A tyrosine, its broad ring carried on a strand, is the landmark of this site on a Cyanovirin-N domain-containing protein. The binder is a nanobody, whose variable loops are called CDR1, CDR2 and CDR3.

Target sequence: MKTSFIALAMASVSFAAITPDMHQAGLARAPTGKGNVYWHTCGNCKCNASGSREGFTGDSGCMQIDGNIRALGLTRTGSKQTTCSVFTSNNCSGGVAQSVGVGSGTYACTALNQNSGSIRCYYNA

Starting nanobody: QLQLVESGGGLVQAGGSMRLSCAASRNITDYWVGWHRQAPGKQRELVAKIFYDIMIMADSVKGRFTISRDNTKNTVYLQMNSLKVEDTAVYYCAAGRGDSDWDYWGQGTQVTVSS

The predicted pose of the binder on its target:
Amino acid sequence: MKTSFIALAMASVSFAAITPDMHQAGLARAPTGKGNVYWHTCGNCKCNASGSREGFTGDSGCMQIDGNIRALGLTRTGSKQTTCSVFTSNNCSGGVAQSVGVGSGTYACTALNQNSGSIRCYYNA
Amino acid sequence: QLQLVESGGGLVQAGGSMRLSCAASRNITDYWVGWHRQAPGKQRELVAKIFYDIMIMADSVKGRFTISRDNTKNTVYLQMNSLKVEDTAVYYCAAGRGDSDWDYWGQGTQVTVSS
């Protein structure tokens, strides 16, 4: 891997008003696809998310959510399957109570079908 | 190239309200759009971002600020209520195809909250 792409970071500077980070060519690099999950206290995702986990590129690990969560918003920036398993426990134990995914697009909002205590998400299954 | 133009900034008294607009030069439906701010001597920080129905607010502004969009006008709004002196900053609109990949930036608009 070449580190020259981020030489700009040599300055320990906050990148206020500097050009956004972008993935540079020069060598063939894997696309930087990722999944994001947002949890909402409303059933339609049309309220501010009360929590989130952004940027998972594989297994997100288990994430505890509050019992008052009513919906999940899932997004992805790449093309790989993006899903979350939903659990009634707070530690992703027991059976999967619900499985949610983005489907064919880049965004999905899915209402949760029961009280849930944890989720575990995957970008690339 | 996508161009973003902020408007609506100015001087406001603490406790007041202000609405910022970010007009895009073309359709932004499939873009993340975010409001960022930078106070003197501080790092730039995300204030709020929007993508479809996903609206994310920084903790410091939850309950006071609201982000919204009107895709028919290619415009994103930041409604700022209950303004505090610490909200004084230059506010920038940014857009990108990823949730943190801000490829396009506006020039910024100054918001000054006086006590």
């Amino acid at each position: 891997m070449k580190t020259s792409f981020i030489a700009l970071a040599m300055a320990s500077v906050s990148f206020a008003a500097i050009t956004p980070d972008m993935h540079q060519a020069g060598l063939a690099r894997a696309p930087t696809g990722k999944g994001n999950v947002y949890w909402h206290t409303c059933g339609n995702c049309k309220c501010n998310a009360s929590g989130s986990r952004e940027g998972f590129t594989g297994d997100s690990g288990c994430m505890q959510i509050d019992g008052n969560i009513r919906a999940l918003g899932l997004t992805r920036t790449g093309s790989k399957q993006t899903t979350c398993s939903v659990f009634t426990s707070n530690n992703c134990s027991g059976g999967v109570a619900q499985s949610v995914g983005v489907g064919s697009g880049t965004y999905a909002c899915t209402a949760l079908n029961q009280n849930s205590g944890s989720i575990r998400c995957y970008y690339n299954a | 190239q996508l161009q973003l133009v902020e408007s609506g900034g100015g001087l406001v008294q603490a406790g007041g309200s202000m609405r910022l607009s970010c007009a895009a030069s073309r359709n932004i439906t499939d873009y993340w759009v975010g409001w960022h701010r930078q106070a003197p001597g501080k790092q730039r920080e995300l204030v709020a971002k929007i993508f479809y129905d996903i609206m994310i607010m920084a903790d410091s502004v939850k309950g006071r600020f609201t982000i919204s969009r009107d895709n028919t006008k290619n415009t994103v709004y930041l409604q700022m209520n209950s303004l505090k002196v610490e909200d004084t900053a230059v506010y920038y609109c940014a857009a990108g195809r990823g949730d943190s990949d801000w490829d396009y930036w506006g020039q910024g608009t100054q918001v000054t909250v006086s006590s």

Every structure and binding outcome here is a computed prediction, not a measurement. Each mutant is compared with the parent, the best design so far, and a mutation is carried forward only when its mutant scores above that parent.

Problem: The starting nanobody cannot be placed reliably on the target, so its CDR2 residue I56 has no known contacts. What does I56R do?

Solution: The mutant scores below the parent. Its placement is also uncertain, so no contacts explain the result.

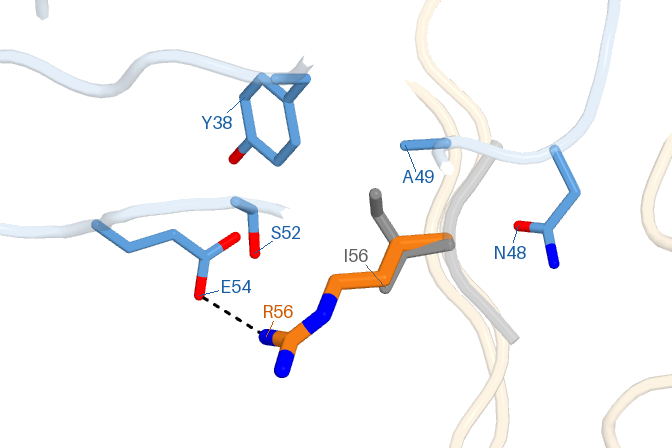
I56R near target Y38, A49 and E54, with the old side chain gray, the new one orange and target residues blue. These views use one predicted model apiece and draw its polar contacts as dashes; the description keeps to bonds found in a majority of the models.

Problem: What about I56V, which shortens the same isoleucine by one carbon?

Solution: This mutant is predicted to bind more tightly and becomes the parent. The nanobody now has a credible pose, with V56 against target Y38. Since valine outdoes both isoleucine and arginine, the spot probably suits a compact nonpolar group.

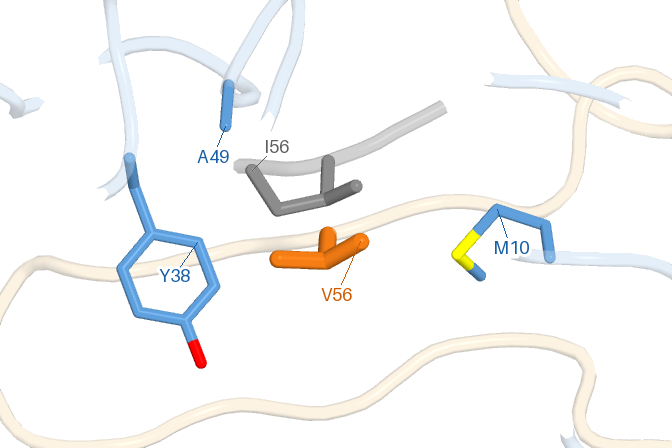
I56V with target M10, Y38 and A49.

Problem: In the binder's CDR3, R97 rests against target P31. How does R97P fare?

Solution: It scores about level with the parent, so R97 stays. The pose moves, but proline still meets P31, suggesting that this contact needs neither arginine's length nor its charge.

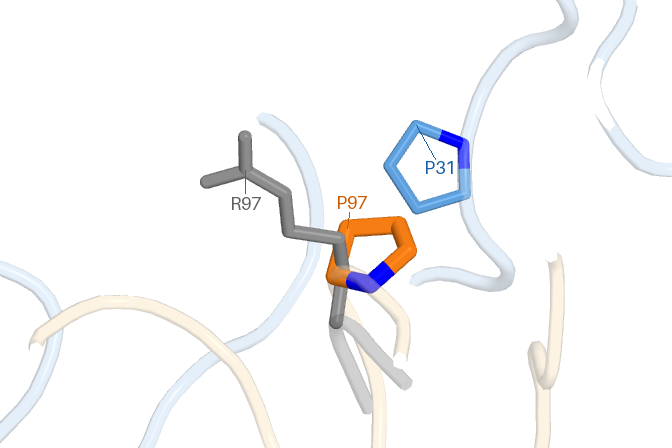
R97P beside target P31.

Problem: Binder M57, in CDR2, only grazes target N48. What follows from M57R?

Solution: Predicted binding is far weaker, and the pose becomes unreliable. So light a contact does not explain so large a loss, though a charged group may be hard to accommodate here.

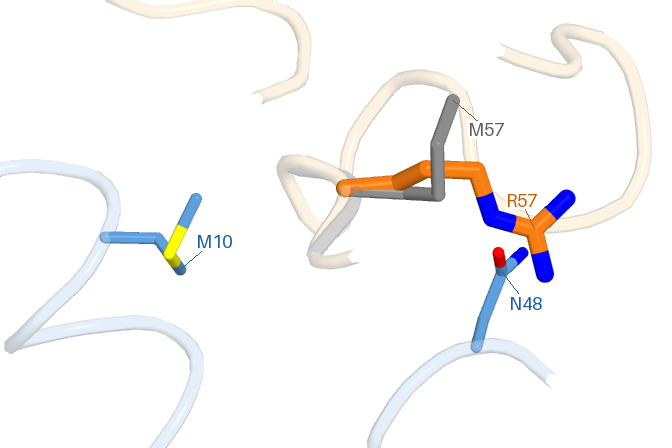
M57R laid onto the parent's pose, with target M10 and N48.

Problem: D53 in CDR2 lies against target C45 and K46 and forms a salt bridge with the lysine. How does D53Y compare?

Solution: The mutant scores below the parent and has no dependable placement. Tyrosine is neutral and much larger, so it probably cannot reproduce the fit of a short acid against this target loop.

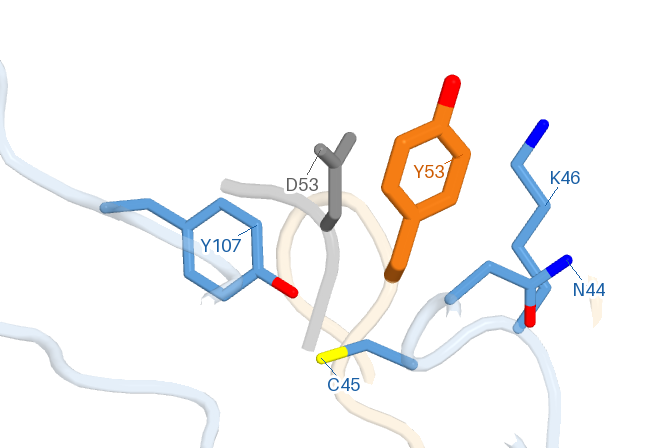
D53Y with target N44, C45, K46 and Y107.

Problem: D101 in CDR3 hydrogen-bonds to target T32, including its backbone. What is the effect of D101N?

Solution: Weaker binding is predicted, and the pose is no longer clear. Asparagine keeps nearly the same shape, so the likely loss is the charged carboxylate, a stronger hydrogen-bond acceptor than an amide.

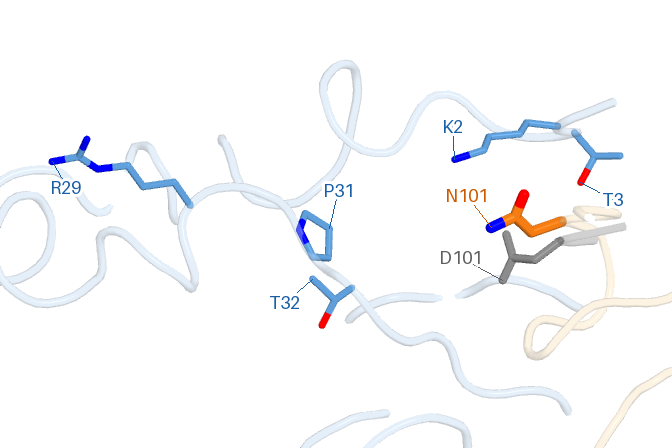
D101N near target R29, P31 and T32.

Problem: G98 in CDR3 just brushes target T77. What happens when G98D gives it a side chain?

Solution: The mutant scores above the parent, and G98D is carried forward with I56V. In a shifted pose, D98 makes a salt bridge with target K34. That pairing of opposite charges, impossible for glycine, plausibly supplies the gain.

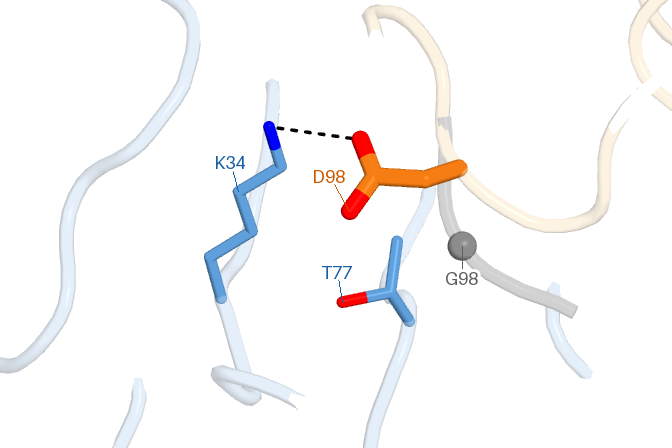
G98D with target K34 and T77.

Problem: W32 in CDR1 leans on target Y38. Where does W32T land?

Solution: It scores far below the parent, with no trustworthy pose. Threonine is probably too small to replace the broad surface that tryptophan presents to the tyrosine ring.

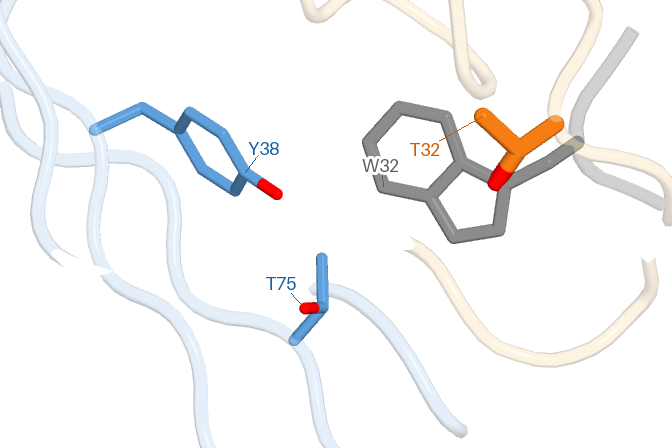
W32T with target Y38 and T75.

Problem: Y52 in CDR2 sits against target Y107. What comes of Y52M, which trades a ring for a flexible chain?

Solution: Tighter binding is predicted, and Y52M joins the parent. M52 still touches Y107, while the pose adjusts so that binder D53 also reaches Y107 and binder I54 leaves target G73. The slimmer side chain may let the loop settle better around the target's ring.

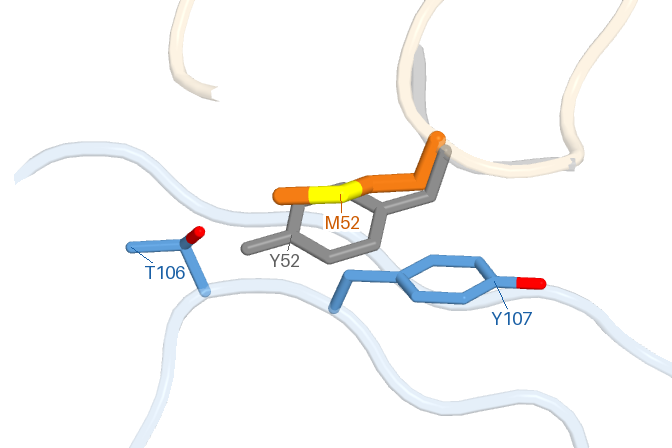
Y52M beside target T106 and Y107.

Problem: M55 in CDR2 lies along target K46 and C47, and its backbone hydrogen-bonds to that of target A49. What does M55F do?

Solution: The mutant is predicted to bind far more weakly. The nanobody moves, F55 meets target C47 and N48, and the backbone bond is gone, as is the contact between binder W32 and target Y38. The rigid ring seems to push the binder out of register, with effects beyond its own loop.

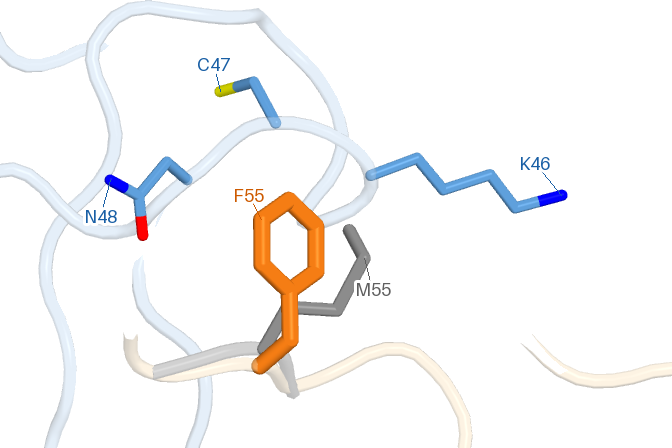
M55F with target K46, C47 and N48, the parent laid onto the mutant's pose.

Problem: D99 in CDR3 makes a salt bridge with target K34 and a hydrogen bond to target N36, but sits near the like charge of target E54. How does D99I fare?

Solution: It scores below the parent. I99 touches E54 in an altered pose, but the aspartate's polar contacts disappear, along with a hydrogen bond from binder S100 to K34. With isoleucine, relief from repulsion apparently does not repay those losses.

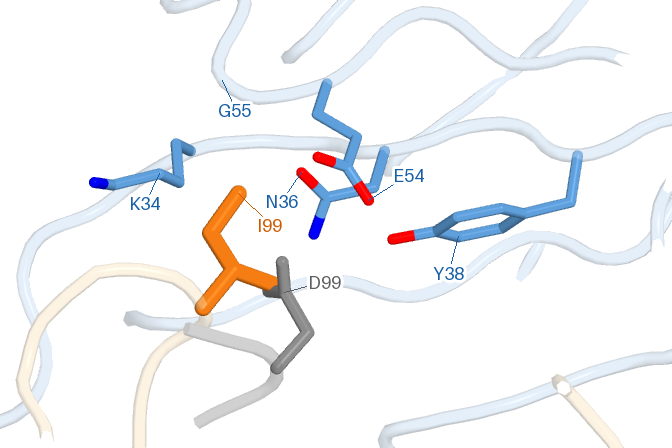
D99I among target K34, N36, Y38 and E54.

Problem: Binder D53 now contacts target C45, K46 and Y107, and hydrogen-bonds to Y107. What if D53G removes its side chain?

Solution: Much weaker binding is predicted, and the nanobody cannot be placed with confidence. Glycine gives up the side chain's packing and hydrogen bonding, and may also loosen CDR2.

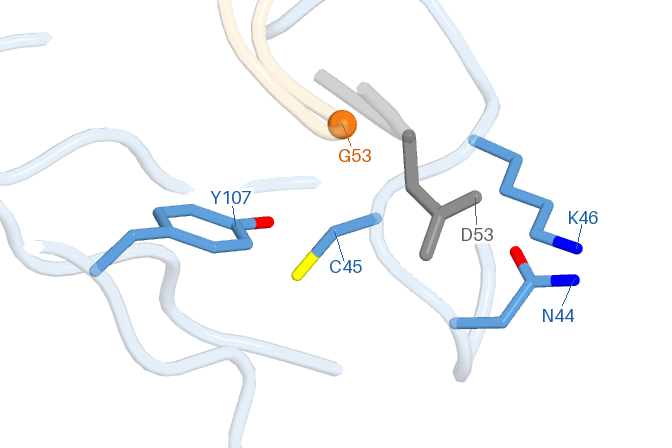
D53G near target N44, C45, K46 and Y107.

Problem: Binder W32 still rests on target Y38. How does the nonpolar replacement W32V compare?

Solution: This mutant scores far below the parent and lacks a well-defined pose. Valine fares like the similarly sized threonine, which suggests that the position needs tryptophan's size or flat ring, beyond mere hydrophobicity.

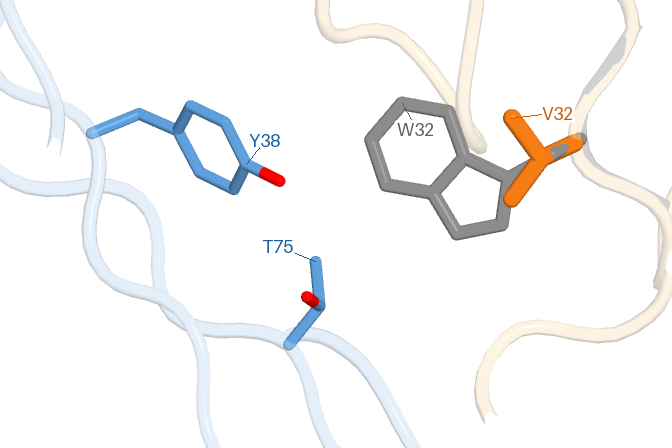
W32V laid onto the parent's pose, with target Y38 and T75.

Problem: F51 in CDR2 touches target T75 and Y107. What is the result of F51R?

Solution: The mutant is expected to bind far more weakly, and no reliable pose emerges. The phenyl ring probably covers nonpolar parts of those residues, where arginine would have to shed water with little in return.

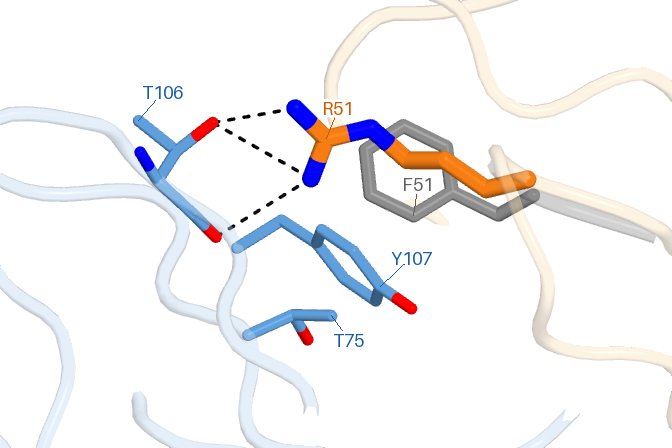
F51R with target T75, T106 and Y107.

Problem: D53I puts a branched hydrocarbon where the binder's aspartate meets target C45, K46 and Y107. How does it score?

Solution: Far below the parent, with its placement in doubt. Taken with the tyrosine and glycine mutants, this suggests that filling the space is not enough, and that aspartate's short shape and polar tip both matter.

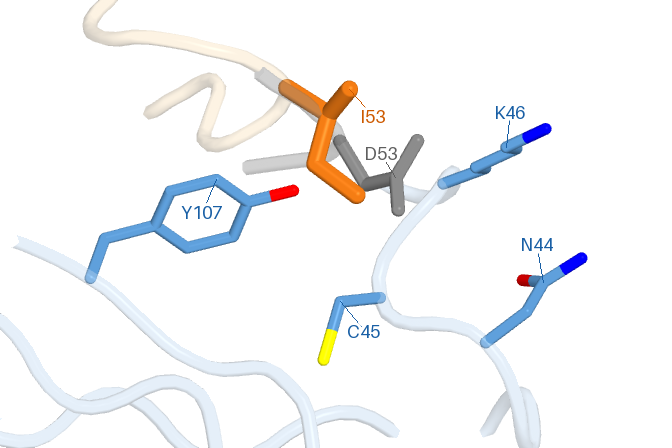
D53I beside target N44, C45, K46 and Y107.

Problem: Binder D99 remains paired with target K34 and N36, close to target E54. What does D99P do?

Solution: The mutant is predicted to bind far more tightly and becomes the parent. The pose changes, P99 nestles against N36 and E54, and binder R97 gains a backbone hydrogen bond to target T77. The salt bridge from position 99 is lost, as is the bond from binder S100 to K34. Isoleucine also removes the charge yet scores lower, so the gain probably comes from proline's compact ring and the shape it imposes on CDR3.

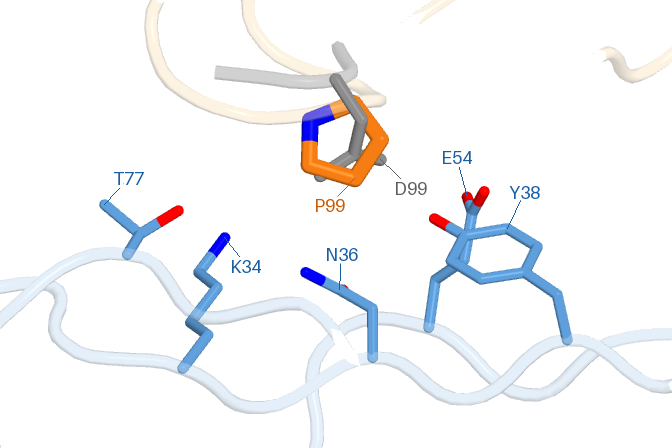
D99P among target K34, N36, E54 and T77.

Problem: Binder M52 lies against target Y107. What changes with M52V?

Solution: Predicted binding is about the same, and M52 is retained. V52 still reaches Y107, although in the adjusted pose binder D53 no longer packs against target C45 or Y107. Either nonpolar side chain, both smaller than tyrosine, appears adequate here.

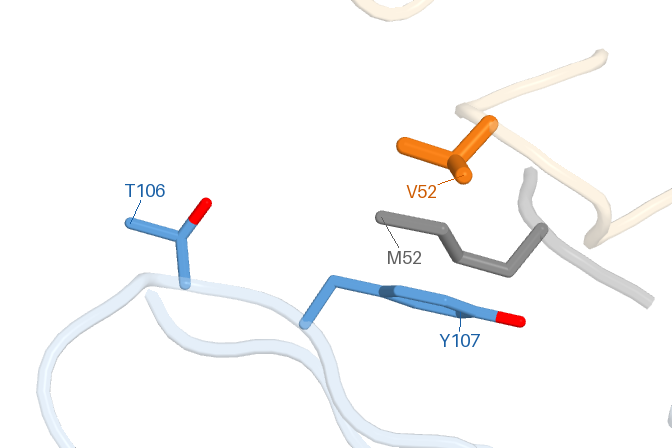
M52V with target T106 and Y107.

Problem: Binder D98 rests against target K34 and forms a salt bridge with it. How does D98N compare?

Solution: It scores below the parent. The pose moves, and N98 instead touches target T77 and hydrogen-bonds to it. Because the two side chains are so alike in shape, the charge pairing with K34 is the likely reason aspartate does better than both asparagine and glycine.

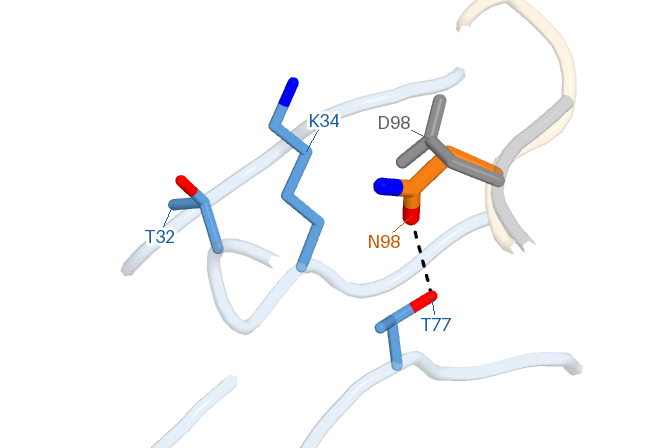
D98N with target T32, K34 and T77, the parent laid onto the mutant's pose.

The best design of the series is Y52M/I56V/G98D/D99P. It is predicted to bind far more tightly than the start, with a confidently modelled interface.

Final nanobody: QLQLVESGGGLVQAGGSMRLSCAASRNITDYWVGWHRQAPGKQRELVAKIFMDIMVMADSVKGRFTISRDNTKNTVYLQMNSLKVEDTAVYYCAAGRDPSDWDYWGQGTQVTVSS

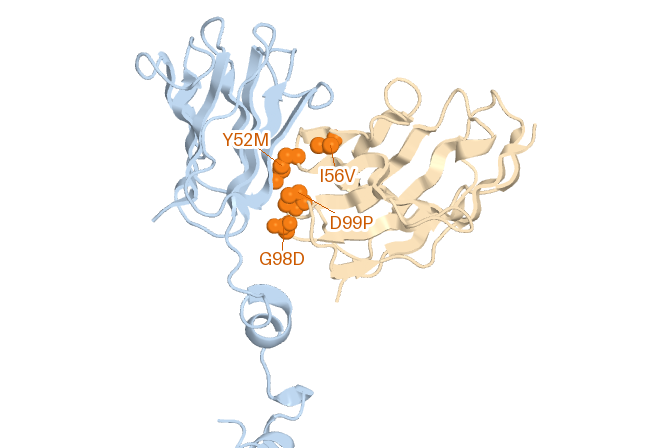
The whole final complex, with the target pale blue, the binder pale orange and the side chains that differ from the start as orange spheres.

The predictions favor a binder that covers the target's tyrosines, Y38 and Y107, with nonpolar side chains of well-matched size. Target Y38 takes the large ring of binder W32, together with I54 and a small V56. Target Y107 accepts methionine or valine at binder position 52, beside an aromatic F51 that lies on target T75. Along the target loop from C45 to A49, the preferred binder residues are a short, acidic D53, which also hydrogen-bonds to Y107, a flexible M55 whose backbone pairs with A49, and an uncharged M57 against N48.

In CDR3, the predictions favor an acid at 98 facing target K34 and a proline at 99 against target N36 and E54. Aspartate is also preferred to asparagine at 101, although its contact with target T32 is absent from the final model. Salt bridges from binder K49 to target E54 and from binder D103 to target R29 complete the interface, but no mutant tests them. The binder changes to avoid are shrinking W32, placing arginine at 51, 56 or 57, putting a phenyl ring at 55 or isoleucine at 99, and giving up the aspartates at 53, 98 or 101.